The target is a putative pterin-4-alpha-carbinolamine dehydratase from Chloroflexota, possibly a single domain of the protein. The site combines a largely nonpolar helical surface with neighboring loops and the N-terminus, and the binder is an antibody Fv. Every structure and binding outcome described here is a computational prediction, not a measurement.

Target sequence: MTSVPLTDVEIASALNDLPGWERDGDALTRTVTFDAYLAGAAFASAVGVLAEGLGHHPDLYIGYKKVTVRFNTHDAGGKITAKDVAAARAVNALRVSQANSELTSTRIPRTIGPRLSDLLC

Starting binder: VH: EVQLVESGGGLVQPGGSLKLSCAASGFTFSDHRMHWVRQASGKGLEWVGRIENKYNGYATAYAASMRGRLTISRDDSKNTAFLQMNSLKSDDTAMYYCVIDAGVILDQWGQGTLVTVSS VL: DIVMTQSPLSLSVTPGEPASISCRSSQSSLHKPLSVLLEWYLQKPGQSPQPLIYLVSDRASGVPDRFSGSGSGTDFTLKIIRVEAEDAGTYYCMQRGPFSNTFGQGTRLEIK

The two are predicted to dock like this:
Amino acid sequence: MTSVPLTDVEIASALNDLPGWERDGDALTRTVTFDAYLAGAAFASAVGVLAEGLGHHPDLYIGYKKVTVRFNTHDAGGKITAKDVAAARAVNALRVSQANSELTSTRIPRTIGPRLSDLLC
Amino acid sequence: EVQLVESGGGLVQPGGSLKLSCAASGFTFSDHRMHWVRQASGKGLEWVGRIENKYNGYATAYAASMRGRLTISRDDSKNTAFLQMNSLKSDDTAMYYCVIDAGVILDQWGQGTLVTVSS
Amino acid sequence: DIVMTQSPLSLSVTPGEPASISCRSSQSSLHKPLSVLLEWYLQKPGQSPQPLIYLVSDRASGVPDRFSGSGSGTDFTLKIIRVEAEDAGTYYCMQRGPFSNTFGQGTRLEIK
Repeated sequence: MTSVPLTDVEIASALNDLPGWERDGDALTRTVTFDAYLAGAAFASAVGVLAEGLGHHPDLYIGYKKVTVRFNTHDAGGKITAKDVAAARAVNALRVSQANSELTSTRIPRTIGPRLSDLLC
Repeated sequence: EVQLVESGGGLVQPGGSLKLSCAASGFTFSDHRMHWVRQASGKGLEWVGRIENKYNGYATAYAASMRGRLTISRDDSKNTAFLQMNSLKSDDTAMYYCVIDAGVILDQWGQGTLVTVSS
Repeated sequence: DIVMTQSPLSLSVTPGEPASISCRSSQSSLHKPLSVLLEWYLQKPGQSPQPLIYLVSDRASGVPDRFSGSGSGTDFTLKIIRVEAEDAGTYYCMQRGPFSNTFGQGTRLEIK
């Protein structure tokens, strides 16, 4: 295994197994939407923790109730490599795993919208 | 083809020092995080530590039990990783493997080099 | 450092029968996202370890589909549907952390 740039055919093949991901030029991107801003911020933090474990880091864009995760490989000239594909799979595994947890959940109680006191603690 | 060849093992007295080498070929060494893993005879695998690639600043991390006695380094111009071991104890006797990290998997393992710490 | 606990530590199975190995992590809630970086390795007698499973459930290259991984949170399982003679060896789970990685103690699989 190496950090060589993937061909266009290899990238297209990899994306077939990466639901939610797309190619944006020389990067793989996924935008995830949330029912609450805080859920998006928590997801972005979880991706950051995961990236430390991988040793491969994305750009993260936290918008209002959405987060975009963007991977490319700087040591391959800013191109897409197998590292980016593996990282994207790890992020998708995080979402499946986190469906049973608070970090990616929309389980914020519906009778309690985000209160400032809850967010500030 | 990917090859990892460990060397530098051997017999050493307690309190001594030893430097292990891992010569790599068949891949772009400088792009990869590398690990050291050890195994005492008849025992399980024990993660020793890792060293990041250049773009992650060559940062190192070590198992808690190893900190202060071991130093992992690399020379990308020679495609070689190193494990410097100091103040060796008898329970450091083990086969030492170097390992390529593919990010989500410890993909390729060397054959190991045996370190024996005995009086 | 995270502690990984495997059970059983030894297992003897008749060819063609299933095998199941458990792995439990001491991982704190702060590091929950790293739980997906759970891997399995096989060390056959006299050989270096080889990759088997990554990301909890994905098979490494060349690994037969009779091997499957599952689990979430702190509890993980490796299953072999029908054990073959070539499956003999010691199986290790490993959990990645931000500052260290930890192997389980190993589970020795013997074929009757």

Heavy- and light-chain residues carry the prefixes H: and L:, and target residues have none. Numbering is sequential along each chain rather than following an antibody scheme.

At the outset, the light chain lies against helical residues such as A46, V49, L50, A90 and A93, with L:D58 forming a salt bridge to R89. The heavy chain meets the N-terminus, the backbone around G53 and G55, and the loop bearing D75. Each candidate is built on the running best, initially this starting design.

We begin with H:D31->S/L:K32->P. H:D31 rests against S3 and D75, close to the latter's negative charge, while L:K32 only grazes Q98 and E102. Edited this way, the binder is predicted to bind more strongly, and it becomes the running best. The serine hydrogen-bonds to D75 and keeps the position's backbone hydrogen bond to K83. The proline brushes V49, and L:V36 and L:P98 gain contacts with L94 and V49. Replacing charge repulsion with a hydrogen bond plausibly helps, although the two mutations cannot be credited separately.

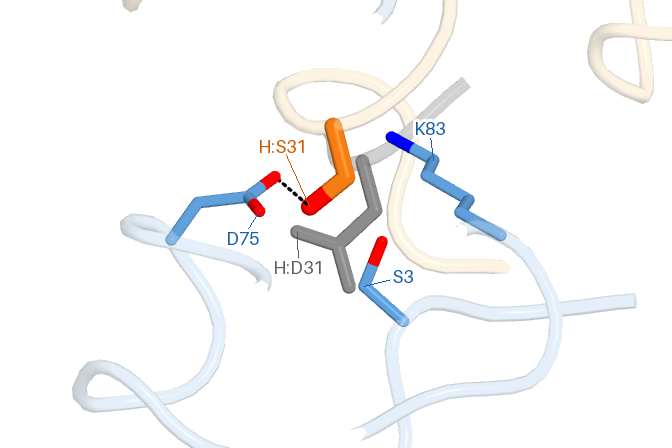
H:D31->S beside S3, D75 and K83, with the old side chain gray, the new one orange and target residues blue. Here and below, any dashes link polar atoms that lie close in one sampled model; the text follows the consensus of the predictions, so the two can differ.

In H:R33->N/H:G103->L, the original arginine hydrogen-bonds to the backbone of E52 and G53, and the glycine just reaches L54. Make these mutations and predicted binding goes down. The leucine fits against M1, L54, H56, K83, A86 and A87, but the asparagine loses both hydrogen bonds, the binder shifts, and H:V104 leaves L54. The added packing apparently does not make up for what is disturbed.

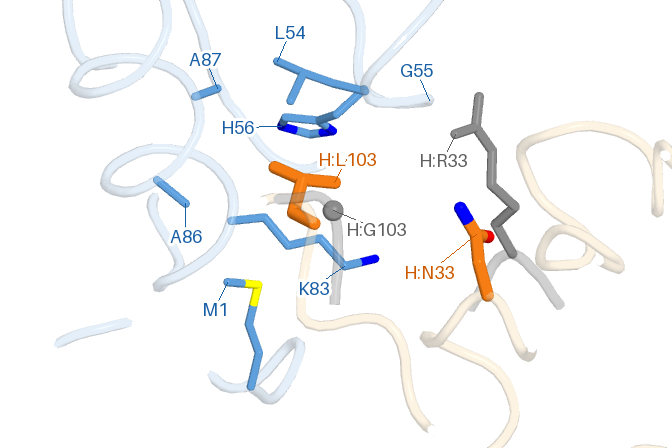
H:R33->N/H:G103->L near M1, L54, H56, K83 and A86.

L:R96->N shortens a side chain that lies across G53 and L54. In the prediction, this candidate underperforms the running best by a wide margin. Asparagine scarcely reaches G53, the binder moves, and L:V36 loses L94. Since this is a lone mutation, it suggests that arginine's reach helps seat the binder.

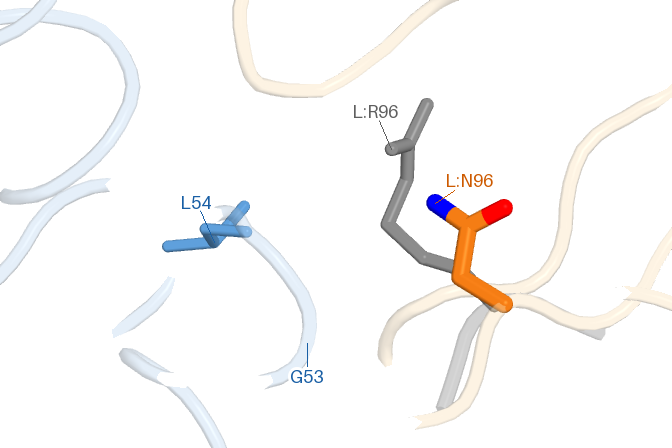
L:R96->N with G53 and L54.

H:N56->H replaces an asparagine that hydrogen-bonds to the G55 backbone. The computed consequence for complex formation is a loss. Histidine keeps that bond and adds another to H57, yet H:V104 and L:R96 lose L54, and L:P98 loses V49. The larger ring may satisfy its neighbors at the expense of packing elsewhere.

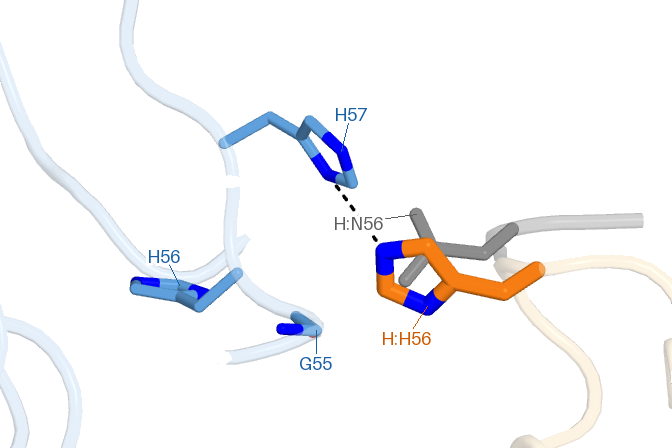
H:N56->H beside G55, H56 and H57.

H:Y55->A removes a ring that leans on H74 and D75. The edited binder is expected to bind about as strongly, so the running best keeps its tyrosine. Alanine hardly contacts D75 and the binder repositions, which suggests that the ring's packing is dispensable.

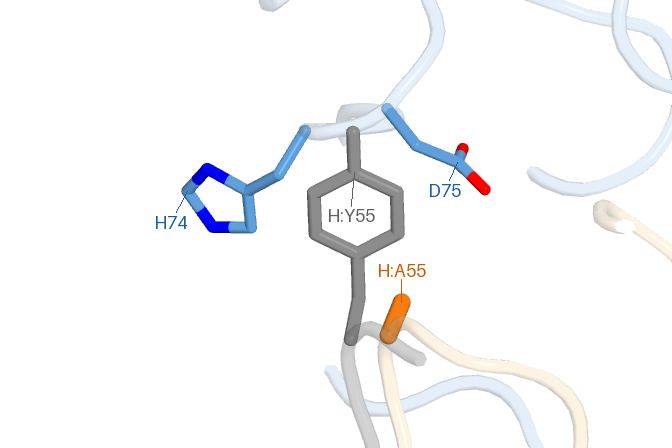
H:Y55->A with H74 and D75.

H:S31->K exchanges the serine bonded to D75 for a long, positive side chain. With this mutation, modelled binding goes down. Lysine lies against S3 and D75 and hydrogen-bonds to their backbones, but makes no salt bridge. Opposite charge alone seems insufficient, and a short hydroxyl side chain may simply fit better.

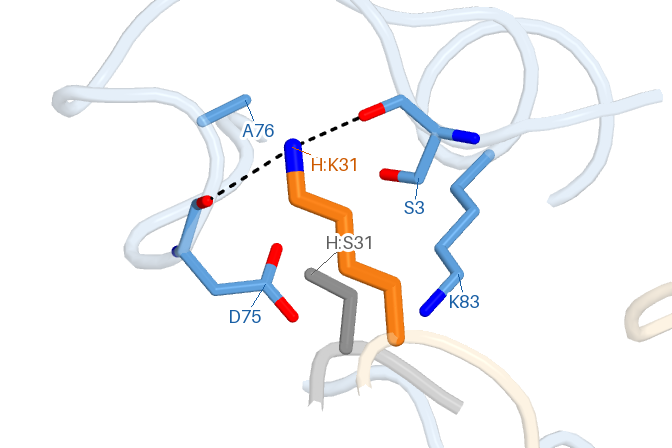
H:S31->K among S3, D75, A76 and K83.

H:F27->L/H:E52->Y alters two residues that lightly touch M1 and G55, respectively. This candidate is predicted to fall far below the running best. The leucine has no steady contact, while the tyrosine presses on G55 and hydrogen-bonds to the backbone of the target's E52 and G55. In the shifted complex, H:R33 trades its usual backbone partners for L54 and approaches the positive K83. Displacing that arginine is a plausible cost, though either mutation could contribute.

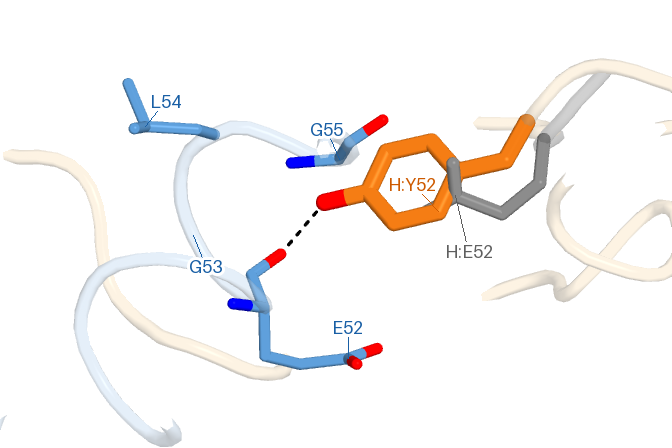
H:E52->Y near target residues E52 through G55, with the old binder superimposed on the new pose.

H:N56->T/H:D101->N changes the asparagine bonded to G55 and an aspartate with no steady target contact. The predicted result is a large loss. Threonine gives up the hydrogen bond and merely skims H57, and H:N101 skims L54. Meanwhile, L:R96 and L:P98 lose their packing. Threonine may be too short to reach the backbone, but its effect is not isolated.

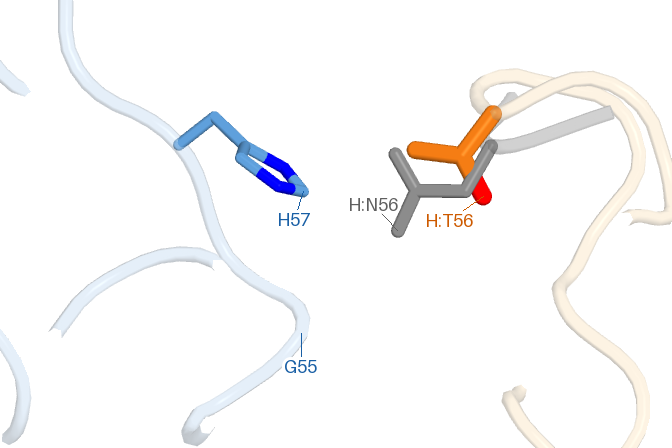
H:N56->T with G55 and H57.

L:P33->Q/L:L37->V replaces a proline that has no steady contact in the running best and a leucine that covers L50, G53 and L54. Predicted binding is about as strong as before, and neither mutation is kept. Glutamine grazes R95 and valine only just reaches L50 and L54. As the binder shifts, however, L:H31 gains a hydrogen bond to S45 and packing against S45 and A46, perhaps offsetting the loss.

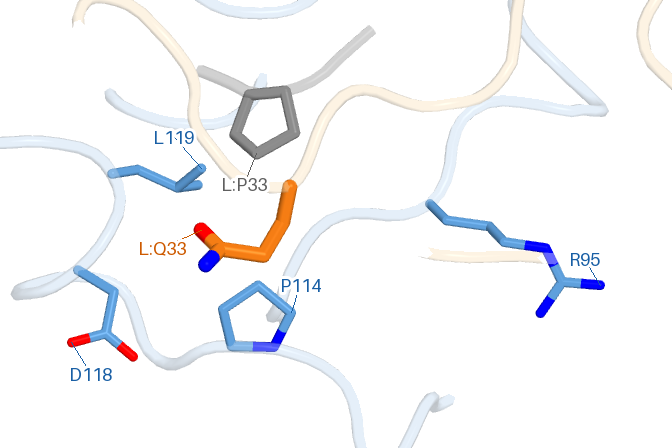
L:P33->Q near R95, P114, D118 and L119, with the old binder overlaid on the new pose.

H:H32->Y/H:R33->N changes a histidine that contacts M1 and hydrogen-bonds to its backbone, along with the arginine bonded to E52 and G53. Make this pair and expected binding drops. Tyrosine bonds to the backbone of T2 and S3, and asparagine to that of G55, but L:R96 and L:P98 lose their packing. Both candidates lacking H:R33 fare worse, which points to its value without proving it, since each carries a second mutation.

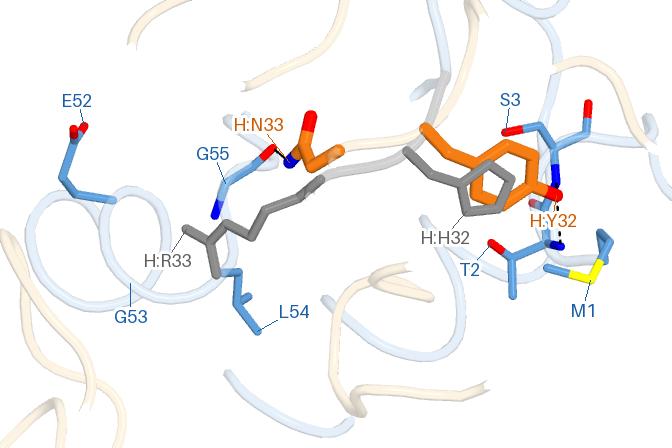
H:H32->Y/H:R33->N beside M1 through S3 and E52 through G55.

L:V36->L enlarges a residue nestled against A93 and L94. The modelled binder underperforms the running best. Leucine touches the same partners, but the binder moves, pulling L:R96 from G53 and L54 and L:P98 from V49. The extra bulk probably acts as a wedge.

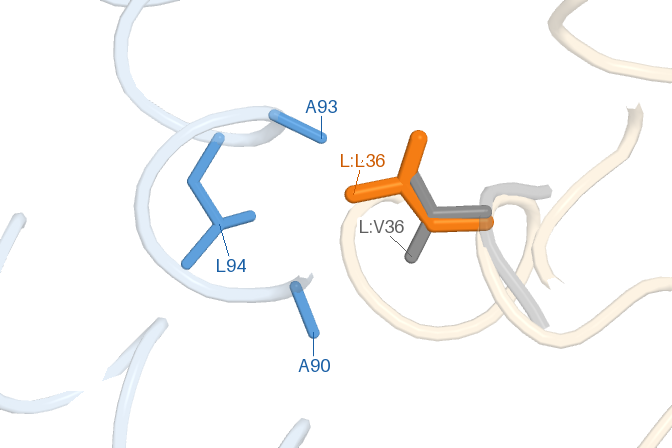
L:V36->L with A90, A93 and L94, the old binder overlaid on the new pose.

L:L55->Y puts an aromatic ring in place of a leucine resting on R89 and A90. The computed effect on complex formation is a loss. Tyrosine packs against L54 and A90 and hydrogen-bonds to the A86 backbone, while H:V104 loses both L54 and A86. The ring appears to compete for surface the heavy chain already covers.

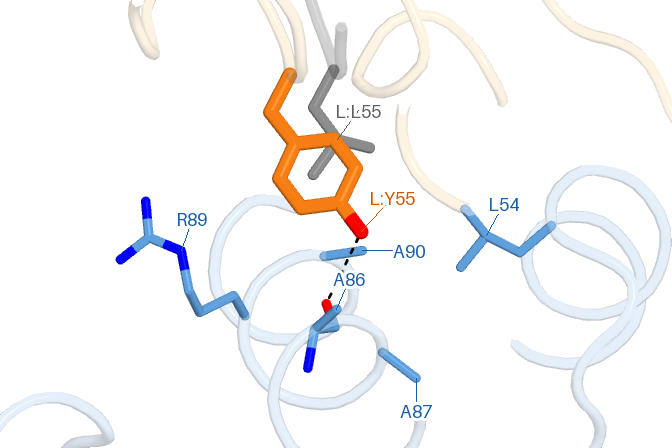
L:L55->Y among L54, A86, A87, R89 and A90.

L:P33->A changes the proline that lacks a steady contact, this time alone. The binder is predicted to bind more strongly and becomes the running best. Alanine settles onto V49 and L50, L:P32 reaches A46, and L:R96 gains a hydrogen bond to the G53 backbone. These apparently outweigh contacts lost by L:L34, L:L37 and L:R96 as the binder shifts. Removing proline's constraint may let the loop bring a small methyl group up against the helix.

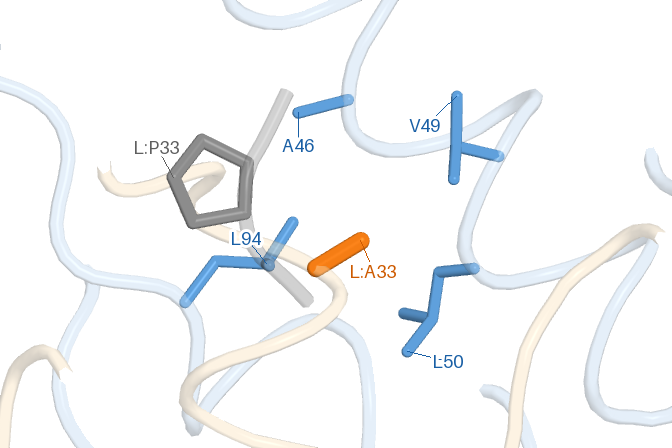
L:P33->A near A46, V49, L50 and L94, with the old binder superimposed on the new pose.

H:A102->M/L:H31->F alters an alanine now without steady contact and a histidine lying on A46 and V49. With these mutations, predicted binding goes down. Methionine reaches T2, but phenylalanine retains only V49. Despite some new packing nearby, L:A33 loses L50 and L:R96 loses its hydrogen bond, so the pair may undo the loop's improved fit.

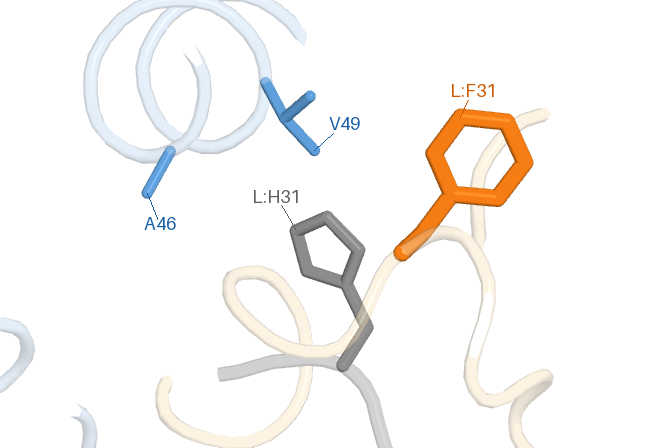
L:H31->F with A46 and V49.

L:A33->F enlarges the alanine that sits on V49 and L50. This candidate is expected to underperform the running best. The ring lands on A46 and L94 instead, the binder shifts, and L:P32 loses A46. Small size seems to matter here as well as nonpolar character.

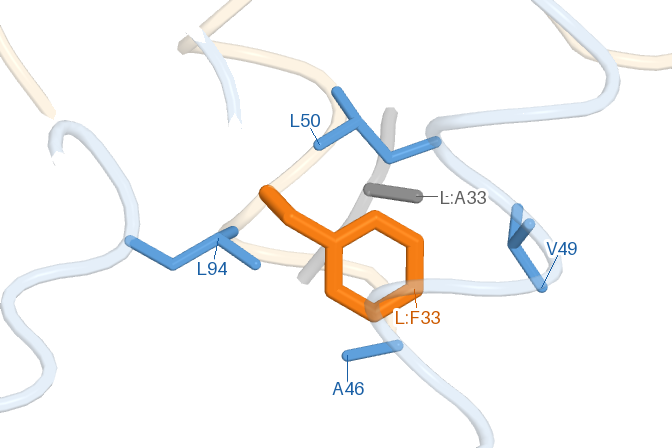
L:A33->F among A46, V49, L50 and L94.

H:H32->E/L:S29->E replaces a histidine now hydrogen-bonded to T2 and a serine with no steady contact. The predicted consequence is a gain, making this the running best. H:E32 only brushes M1, T2, S3 and K83, L:E29 has no steady contact, and L:P32 and L:L37 lose A46 and L54, respectively. The contacts do not explain the gain, and neither mutation can claim it alone.

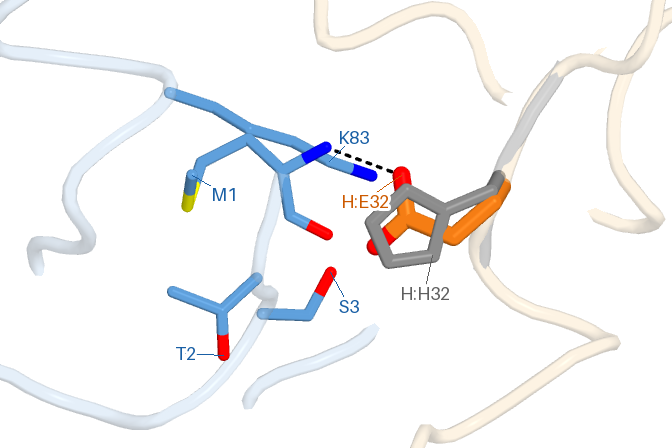
H:H32->E near M1, T2, S3 and K83, with the old binder overlaid on the new pose.

That candidate is the overall best, carrying H:D31->S/H:H32->E/L:S29->E/L:K32->P/L:P33->A. It is predicted to bind far better than the starting design, and its interface is modelled with confidence.

Final binder: VH: EVQLVESGGGLVQPGGSLKLSCAASGFTFSSERMHWVRQASGKGLEWVGRIENKYNGYATAYAASMRGRLTISRDDSKNTAFLQMNSLKSDDTAMYYCVIDAGVILDQWGQGTLVTVSS VL: DIVMTQSPLSLSVTPGEPASISCRSSQSELHPALSVLLEWYLQKPGQSPQPLIYLVSDRASGVPDRFSGSGSGTDFTLKIIRVEAEDAGTYYCMQRGPFSNTFGQGTRLEIK

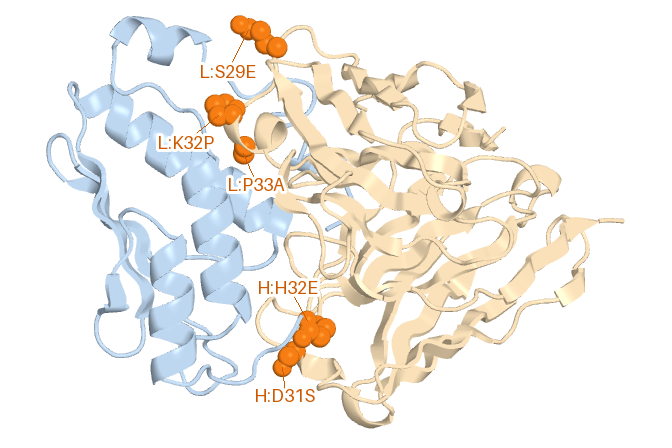
The final complex, with the target pale blue, the binder pale orange and side chains that differ from the start as orange spheres.

Against this target, the predictions favor modestly sized nonpolar side chains on the helices: alanine at L:33 over V49 and L50, valine at L:36 over A93 and L94, and leucine at L:55 over R89 and A90. L:H31, L:P98 and H:V104 extend this packing, and L:D58 pairs with R89, though the latter three are never varied.

Around the exposed backbone from E52 to G55, the predictions favor polar side chains of suitable reach: arginine at L:96, asparagine at H:56 and, less certainly, arginine at H:33. Beside D75, serine at H:31 fares best of the residues tried, while the ring at H:55 appears optional. The two glutamates are favored only as a pair. What to avoid, by these predictions, is shortening the arginines, placing like charges together, and adding bulk that wins a local contact while displacing the rest of the interface.